Student: Which surface of the target does this minibinder cover?

Tutor: It covers strands, loops and the C-terminal helix of a GFA family protein from Xanthomonadales. All structures and binding outcomes here come from computation, not experiment.

Student: The target sequence is: MSSHAACLCGGVTLEAELARRYFTACHCTMCRRWGGLWMAVECVEVRFGGADGITVYASSEQAERGFCARCGTHLFYRSRWNDRYYVPVGLFDEAEGFVLKREIFFDTKPDYFSLANPTETYTEADLKRKHGLA

The starting binder is: NKKQKKKIIKLMEKILDDDGDLAGFPMFDLVPDYALQKGLASKKTLKEIRKIIRERSKEKRKKKN

Predicted complex (target, then binder):
Amino acid sequence: MSSHAACLCGGVTLEAELARRYFTACHCTMCRRWGGLWMAVECVEVRFGGADGITVYASSEQAERGFCARCGTHLFYRSRWNDRYYVPVGLFDEAEGFVLKREIFFDTKPDYFSLANPTETYTEADLKRKHGLA
Amino acid sequence: NKKQKKKIIKLMEKILDDDGDLAGFPMFDLVPDYALQKGLASKKTLKEIRKIIRERSKEKRKKKN
């Protein structure tokens, strides 16, 4: 039922209930600066082990980012709107069933690489249009 | 303003519900930034809206049986 993940040093563990097994790569400039390539899956619930070892940074008025204070492993993005966590897919022990489906903020993706997966791509303008923001 | 507040709530809820697998990291900034830029809501009003949506999200979790 839940999926297990841990930071590099093992001091922080996560037991996560995933919303789904397909996930998104985000190419916005904040995600690029924080992790190089941010690929994360939406979690409905997360139970932390070793939570005292997590450092939390409020990266915007709307959201927080957490990392292990000891090893620096980036653990999550957390929305202040619904308290959902987005956890790097690479932290999970099991990779089976994970599918990279979408790339968002494609307009700020750097030119130095491309992902081979057949993804649905969305620029910021695409996302605004999709949500009725002109 | 009461009308605009309701519209912003609907937009945010649509993002949270319809685009969960697309919910990207600055997605949660798109609607608030738009509302501020267009003068549709103040920062104070946006914080009130966020509180409402968080409470609704908690209710959904409690009803999951």
């Amino acid at each position: 039922m839940s999926s297990h993940a841990a930071c590099l040093c093992g001091g922080v563990t996560l037991e996560a209930e995933l919303a789904r097994r397909y996930f998104t790569a985000c190419h916005c400039t904040m995600c690029r600066r924080w992790g190089g390539l941010w690929m994360a899956v939406e979690c409905v619930e997360v139970r932390f082990g070793g939570a005292d070892g997590i450092t939390v940074y409020a990266s915007s008025e709307q959201a927080e980012r957490g990392f292990c204070a000891r090893c620096g492993t980036h653990l999550f993005y957390r929305s202040r709107w619904n308290d959902r966590y987005y956890v790097p897919v690479g932290l999970f022990d099991e990779a089976e069933g994970f599918v990279l489906k979408r790339e968002i903020f494609f307009d700020t993706k750097p030119d130095y690489f491309s992902l081979a997966n057949p993804t649905e791509t969305y620029t910021e303008a695409d996302l605004k249009r999709k949500h009725g923001l002109a | 303003n009461k009308k605009q507040k309701k519209k912003i709530i609907k937009l945010m809820e649509k993002i949270l519900d319809d685009d969960g697998d697309l919910a990207g990291f600055p997605m949660f900034d798109l609607v608030p930034d738009y509302a501020l830029q267009k003068g549709l809501a103040s920062k104070k009003t946006l914080k009130e809206i966020r509180k409402i949506i968080r409470e609704r999200s908690k209710e959904k979790r409690k009803k999951k049986n």

How do they meet?

Tutor: All three binder helices gather around target Trp81. The loop after helix 1 reaches target Thr24, Tyr77 and Arg102, while helices 1 and 2 also meet the target's C-terminal end.

Student: Each step is compared with the best design so far, the reference. What do the binder replacements R50K and R54K do?

Tutor: Predicted affinity falls. In helix 3, Lys50 keeps the hydrogen bond to target Gln62 but loses the one to target Glu61's backbone, while Lys54 still pairs with target Asp83. Charge is conserved, so arginine's reach or broader bonding group may matter.

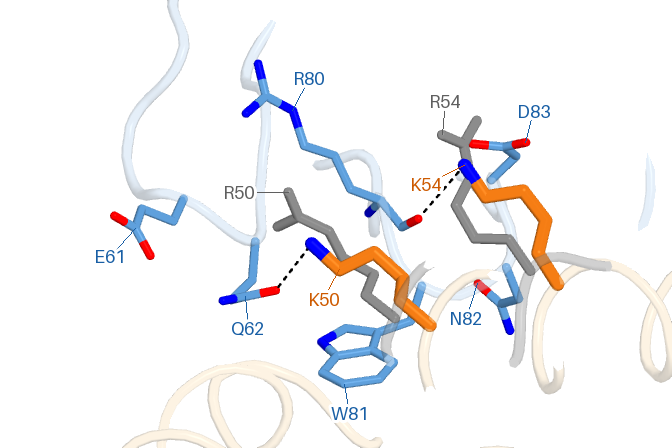
R50K and R54K near target Glu61, Gln62 and Asp83, with old side chains gray, new ones orange and target residues blue. Throughout, dashed lines are the polar contacts of just the one model drawn; the discussion ignores those that don't recur across predictions.

Student: What about L11I, L30P, L46A and R61I?

Tutor: They are predicted to diminish binding sharply. The variant cannot be placed reliably. Previously, binder Arg61 formed a salt bridge with target Glu45, which isoleucine cannot do, and proline may distort helix 2.

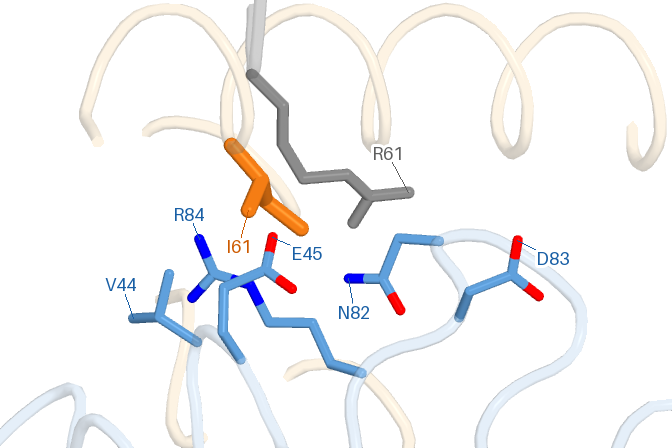
R61I overlaid on the reference pose, near target Glu45 and Asn82.

Student: And D21E with F25H, in the loop?

Tutor: Predicted affinity is about level, so the reference stays. Glu21 keeps the salt bridge to target Arg102 and His25 the backbone bond to target Tyr77, perhaps explaining why reduced packing is tolerated.

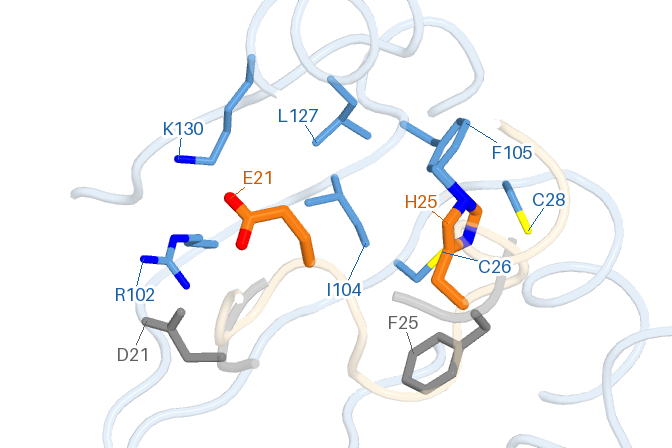
F25H and D21E near target Cys26, Cys28 and Arg102.

Student: How do L16H and L30M fare?

Tutor: This is expected to be a weaker binder. Met30 in helix 2 adds contacts with target Phe105 and Leu127, but His16 in helix 1 trades packing against target Trp81 and Asn82 for a hydrogen bond to target Glu42. Losing that nonpolar cover may outweigh the gains.

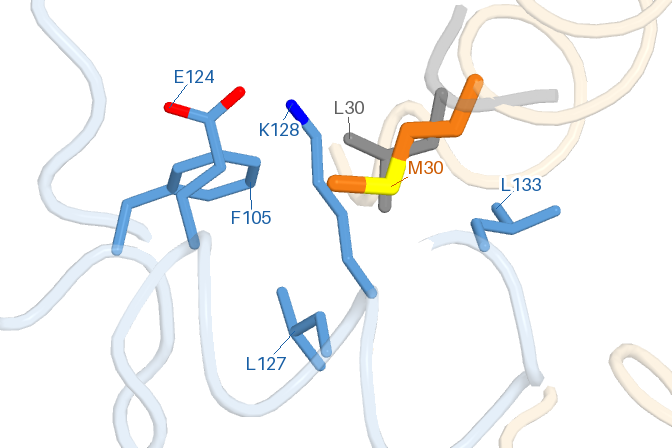
L30M near target Phe105, Glu124, Leu127 and Lys128.

Student: What comes of G20H, L30I, Y34M and R54Y?

Tutor: Predicted binding hardly changes, and none is kept. Tyr54 replaces the salt bridge to target Asp83 with a hydrogen bond and still lies against target Trp81, suggesting that this position can manage without a charge.

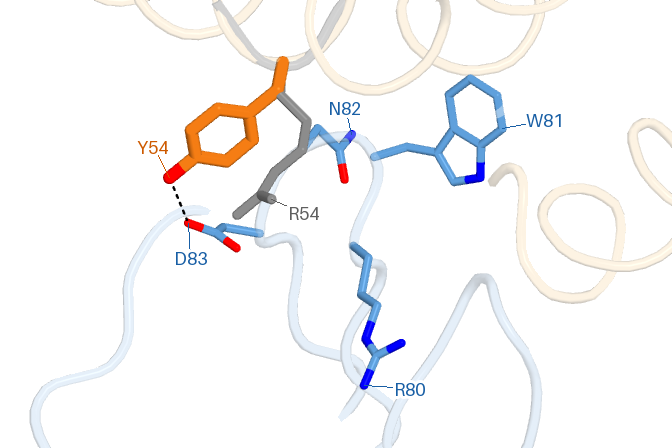
R54Y beside target Trp81, Asn82 and Asp83.

Student: And I8V with L16I, in helix 1?

Tutor: Predicted affinity rises, and both enter the reference. Position 8 has no lasting target contact, and Ile16 only grazes target Trp81 and Asn82, so local contacts don't explain it. The binder loop may settle better, as its Ala23 now meets target Thr24 and its Phe25 target Ile104.

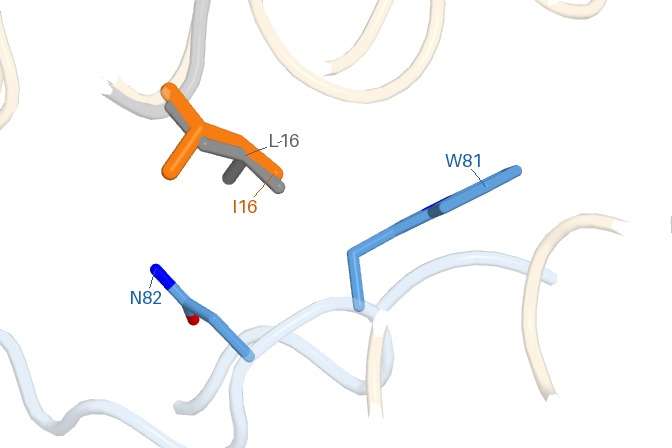
L16I beside target Trp81 and Asn82.

Student: What happens with L22F, P26E, M27L and Y34H?

Tutor: Together they are predicted to diminish binding. Phe22 extends the loop's contacts to target Tyr122, Leu127 and Lys130, but Leu27 in helix 2 largely loses methionine's contact with target Phe105 and Leu127. The shorter, branched chain may fit less well.

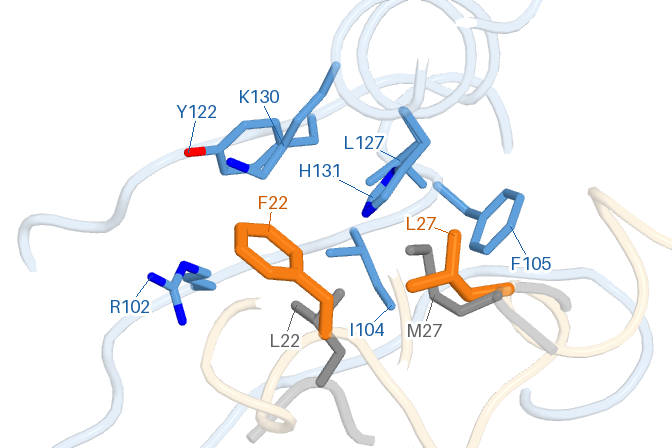
L22F and M27L near target Phe105, Tyr122 and Leu127.

Student: How about M12Y, G24Y, P26F and D29I?

Tutor: A much weaker binder is expected, with no dependable placement. Binder Met12 rested on target Trp81, and binder Pro26 on target Cys28 and Phe105. Rings there and in place of glycine could crowd the interface.

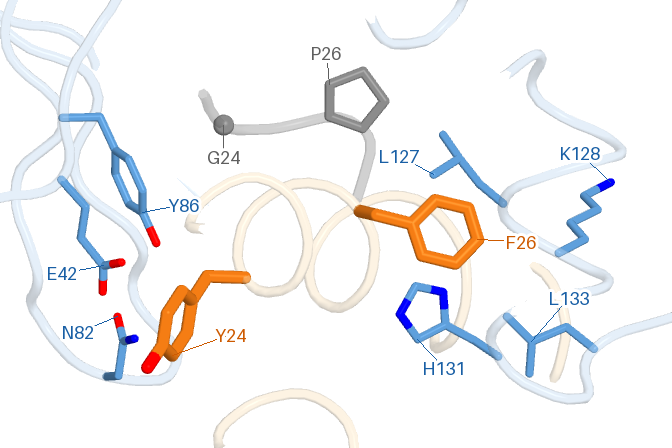
P26F and G24Y overlaid on the reference pose, with target Tyr86, Leu127 and His131.

Student: And the step with L11F, L22M, A23N and R61N?

Tutor: Predicted affinity drops. In the loop, Asn23 gains hydrogen bonds to target Thr24 and Tyr86, but Met22 leaves target Arg102 and Ile104. In helix 3, Asn61 loses the bond to target Asn82's backbone. The new polar contacts may not repay those losses.

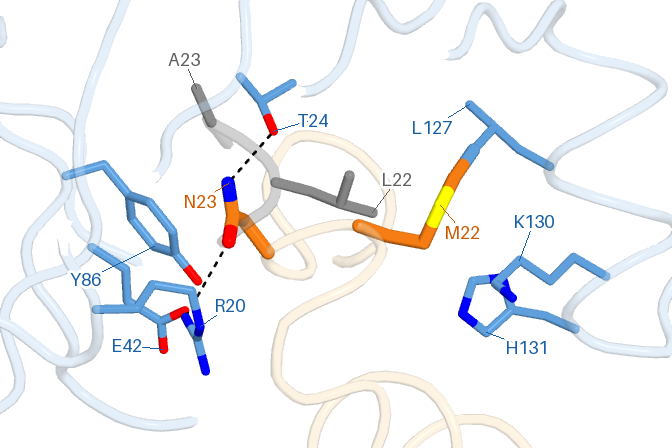
L22M and A23N near target Thr24, Tyr86 and Leu127.

Student: What does F25H do alone?

Tutor: It is predicted to boost binding and is kept. Phenylalanine touched target Cys26, Cys31, Trp38 and Ile104. Histidine instead meets target Met30, Ser60 and Tyr77, hydrogen bonding to the serine, so a polar ring seems suitable. Earlier, D21E or the different background may have hidden this benefit.

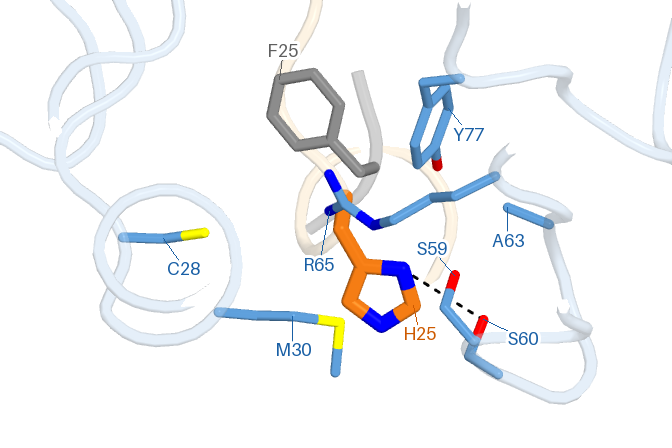
F25H near target Met30, Ser60 and Tyr77.

Student: What about R50V with R54Q?

Tutor: Predicted affinity falls steeply. Val50 cannot hydrogen bond to target Glu61's backbone as arginine did, and Gln54 loses the salt bridge to target Asp83 and packing against target Trp81. Helix 3 probably loses much of its anchoring.

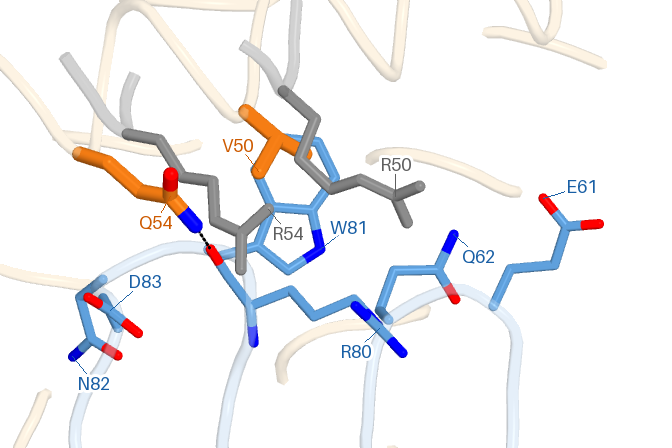
R54Q and R50V near target Glu61, Trp81 and Asp83.

Student: And P26G with I53V?

Tutor: The result is expected to be a stronger binder, and becomes the reference. Val53 in helix 3 stays against target Trp81, while Gly26 gives up most of proline's contact with target Cys28 and Phe105. The contacts offer no explanation, though glycine might relax the loop.

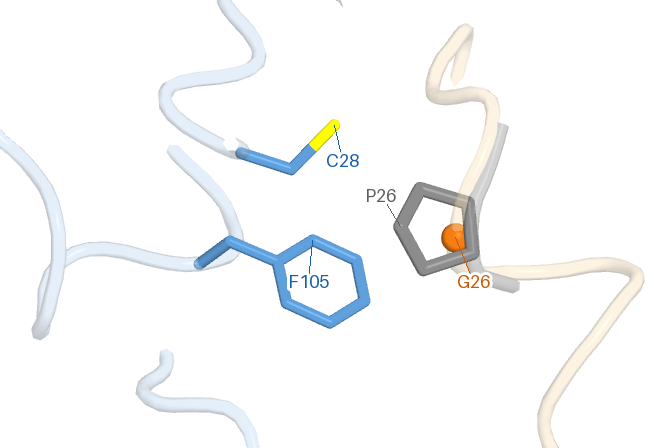
P26G beside target Cys28 and Phe105.

Student: How do Y34M and R50Q do?

Tutor: The pair is predicted to diminish binding. Met34 in helix 2 only brushes target Leu133, where tyrosine made steady contact. Gln50 hydrogen bonds to target Glu61 and Gln62 but has no charge. Either the missing ring or the missing charge could be responsible.

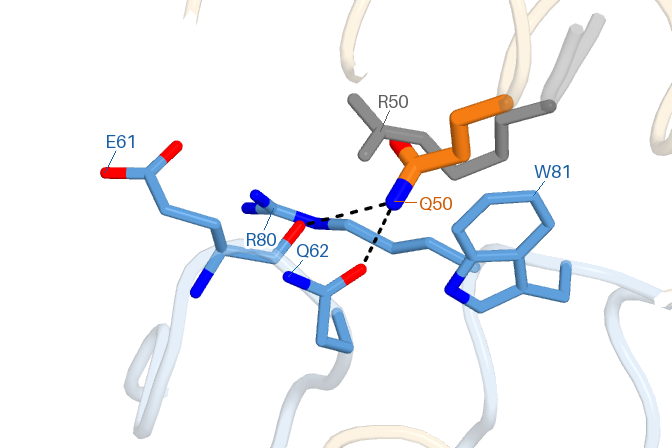
R50Q near target Glu61, Gln62 and Trp81.

Student: What follows from L11F, G20A, L22Q and L30F?

Tutor: A large fall in predicted affinity. Ala20 loses glycine's backbone bond to target Tyr86, and Gln22 abandons leucine's packing against target Thr24, Arg102 and Ile104. Binder Asp19 also parts from target Lys130, suggesting a dislodged loop.

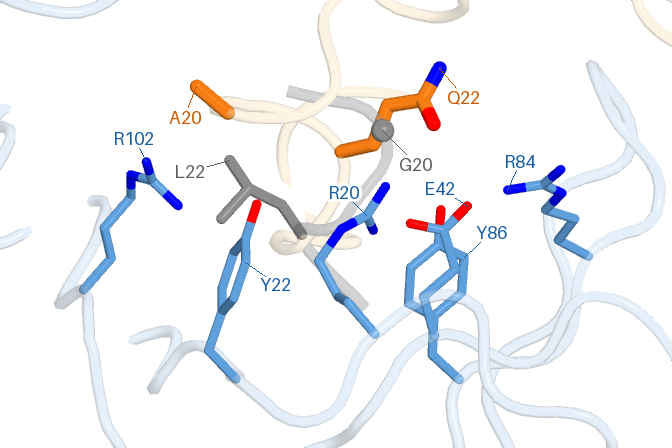
L22Q and G20A near target Tyr86 and Arg102, with the old binder overlaid on the new pose.

Student: And D21Y with Y34L?

Tutor: This is expected to be a far weaker binder. Binder Asp21 made a salt bridge to target Arg102 and backbone bonds to target Thr24 and Glu42, whereas tyrosine merely leans on the arginine. Leu34 still meets target Leu133, so the loop replacement is the likelier cause.

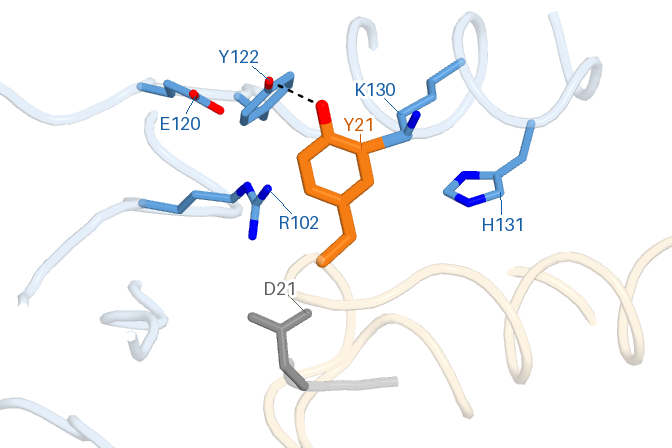
D21Y near target Arg102 and Tyr122, with the old binder overlaid on the new pose.

Student: What does F28M do in helix 2?

Tutor: Predicted affinity holds roughly steady, and the reference is unchanged. Methionine leaves target Tyr77, Ser79 and Tyr86 but keeps target Trp81 and reaches target Gln62, so the ring appears dispensable.

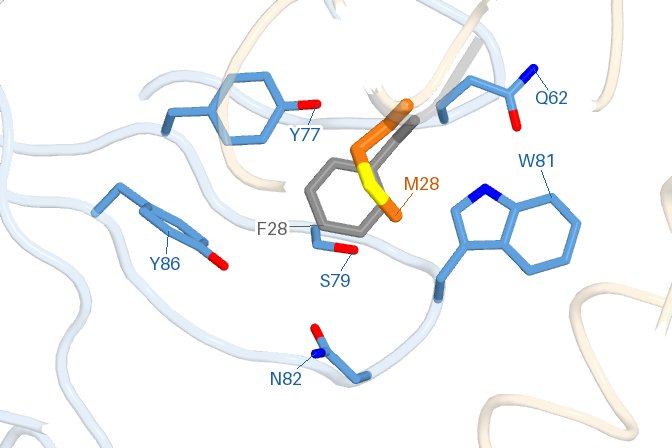
F28M near target Gln62, Tyr77 and Trp81.

Student: And F28M together with D18E, P32A and Y34F?

Tutor: These are predicted to boost binding, and all are carried forward. In helix 2, Met28 touches target Trp81, Ala32 leaves that ring but keeps target Gln62, and Phe34 stays on target Leu133. Glu18 in helix 1 has no stable contact. Since F28M alone was neutral, its companions or the combination presumably help, though the contacts don't show how.

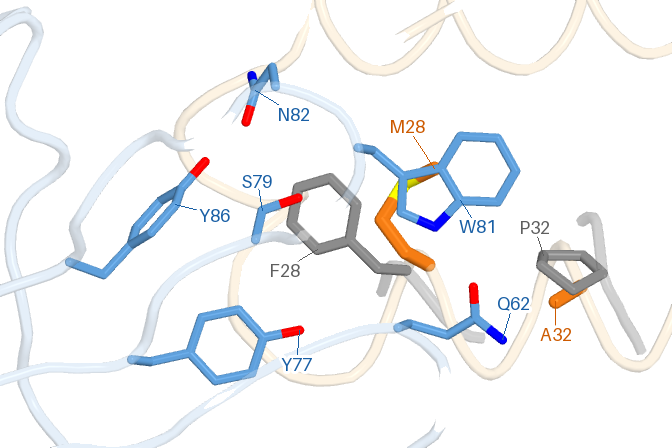
F28M and P32A near target Gln62 and Trp81.

Student: What about M27L with Q37K?

Tutor: Predicted affinity falls. Leu27 meets target Leu127 and His131 as methionine did, and position 37, also in helix 2, stays off the interface. Binder Leu11 loses target Leu133, but the cause is unclear.

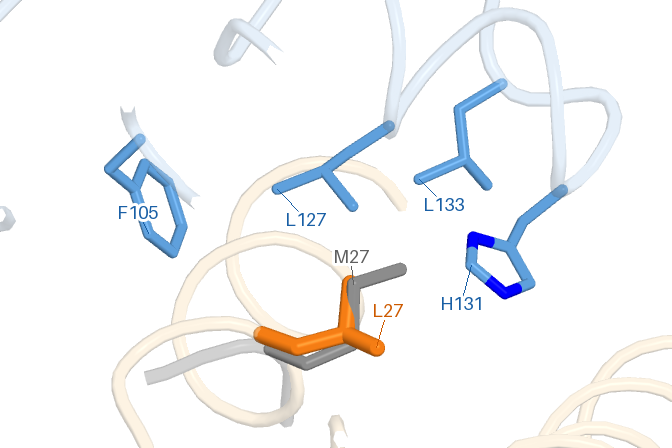
M27L near target Leu127 and His131.

Student: Which design is best overall?

Tutor: The one carrying I8V, L16I, D18E, F25H, P26G, F28M, P32A, Y34F and I53V, expected to be a far stronger binder than the start, with a confidently modelled interface. Its sequence is: NKKQKKKVIKLMEKIIDEDGDLAGHGMMDLVADFALQKGLASKKTLKEIRKIVRERSKEKRKKKN

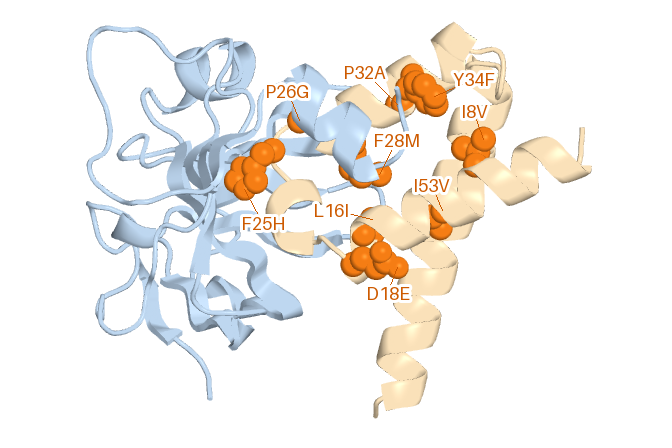
The final complex, with the target pale blue, the binder pale orange and side chains that differ from the start as orange spheres.

Student: So what does this target want from a binder?

Tutor: The predictions favor nonpolar cover for target Trp81, supplied by binder Met12, Ile16, Met28, Leu46, Ile49 and Val53. Beside it, they favor binder Arg50 facing target Glu61 and Gln62, and a large hydrogen-bonding side chain at 54 facing target Asp83.

In the binder loop, they favor acidic residues at 19 and 21 near the target's basic side chains, glycine at 20 and 26, leucine at 22 and histidine at 25, the only gain traced to a single replacement. Binder Met27 and an aromatic ring at 34 suit target Leu127, His131 and Leu133.

They disfavor proline at binder position 30, bulky rings at 21, 24 or 26, glutamine at 22, leucine at 27 and giving up Arg50, although each warning comes from replacements made in combination.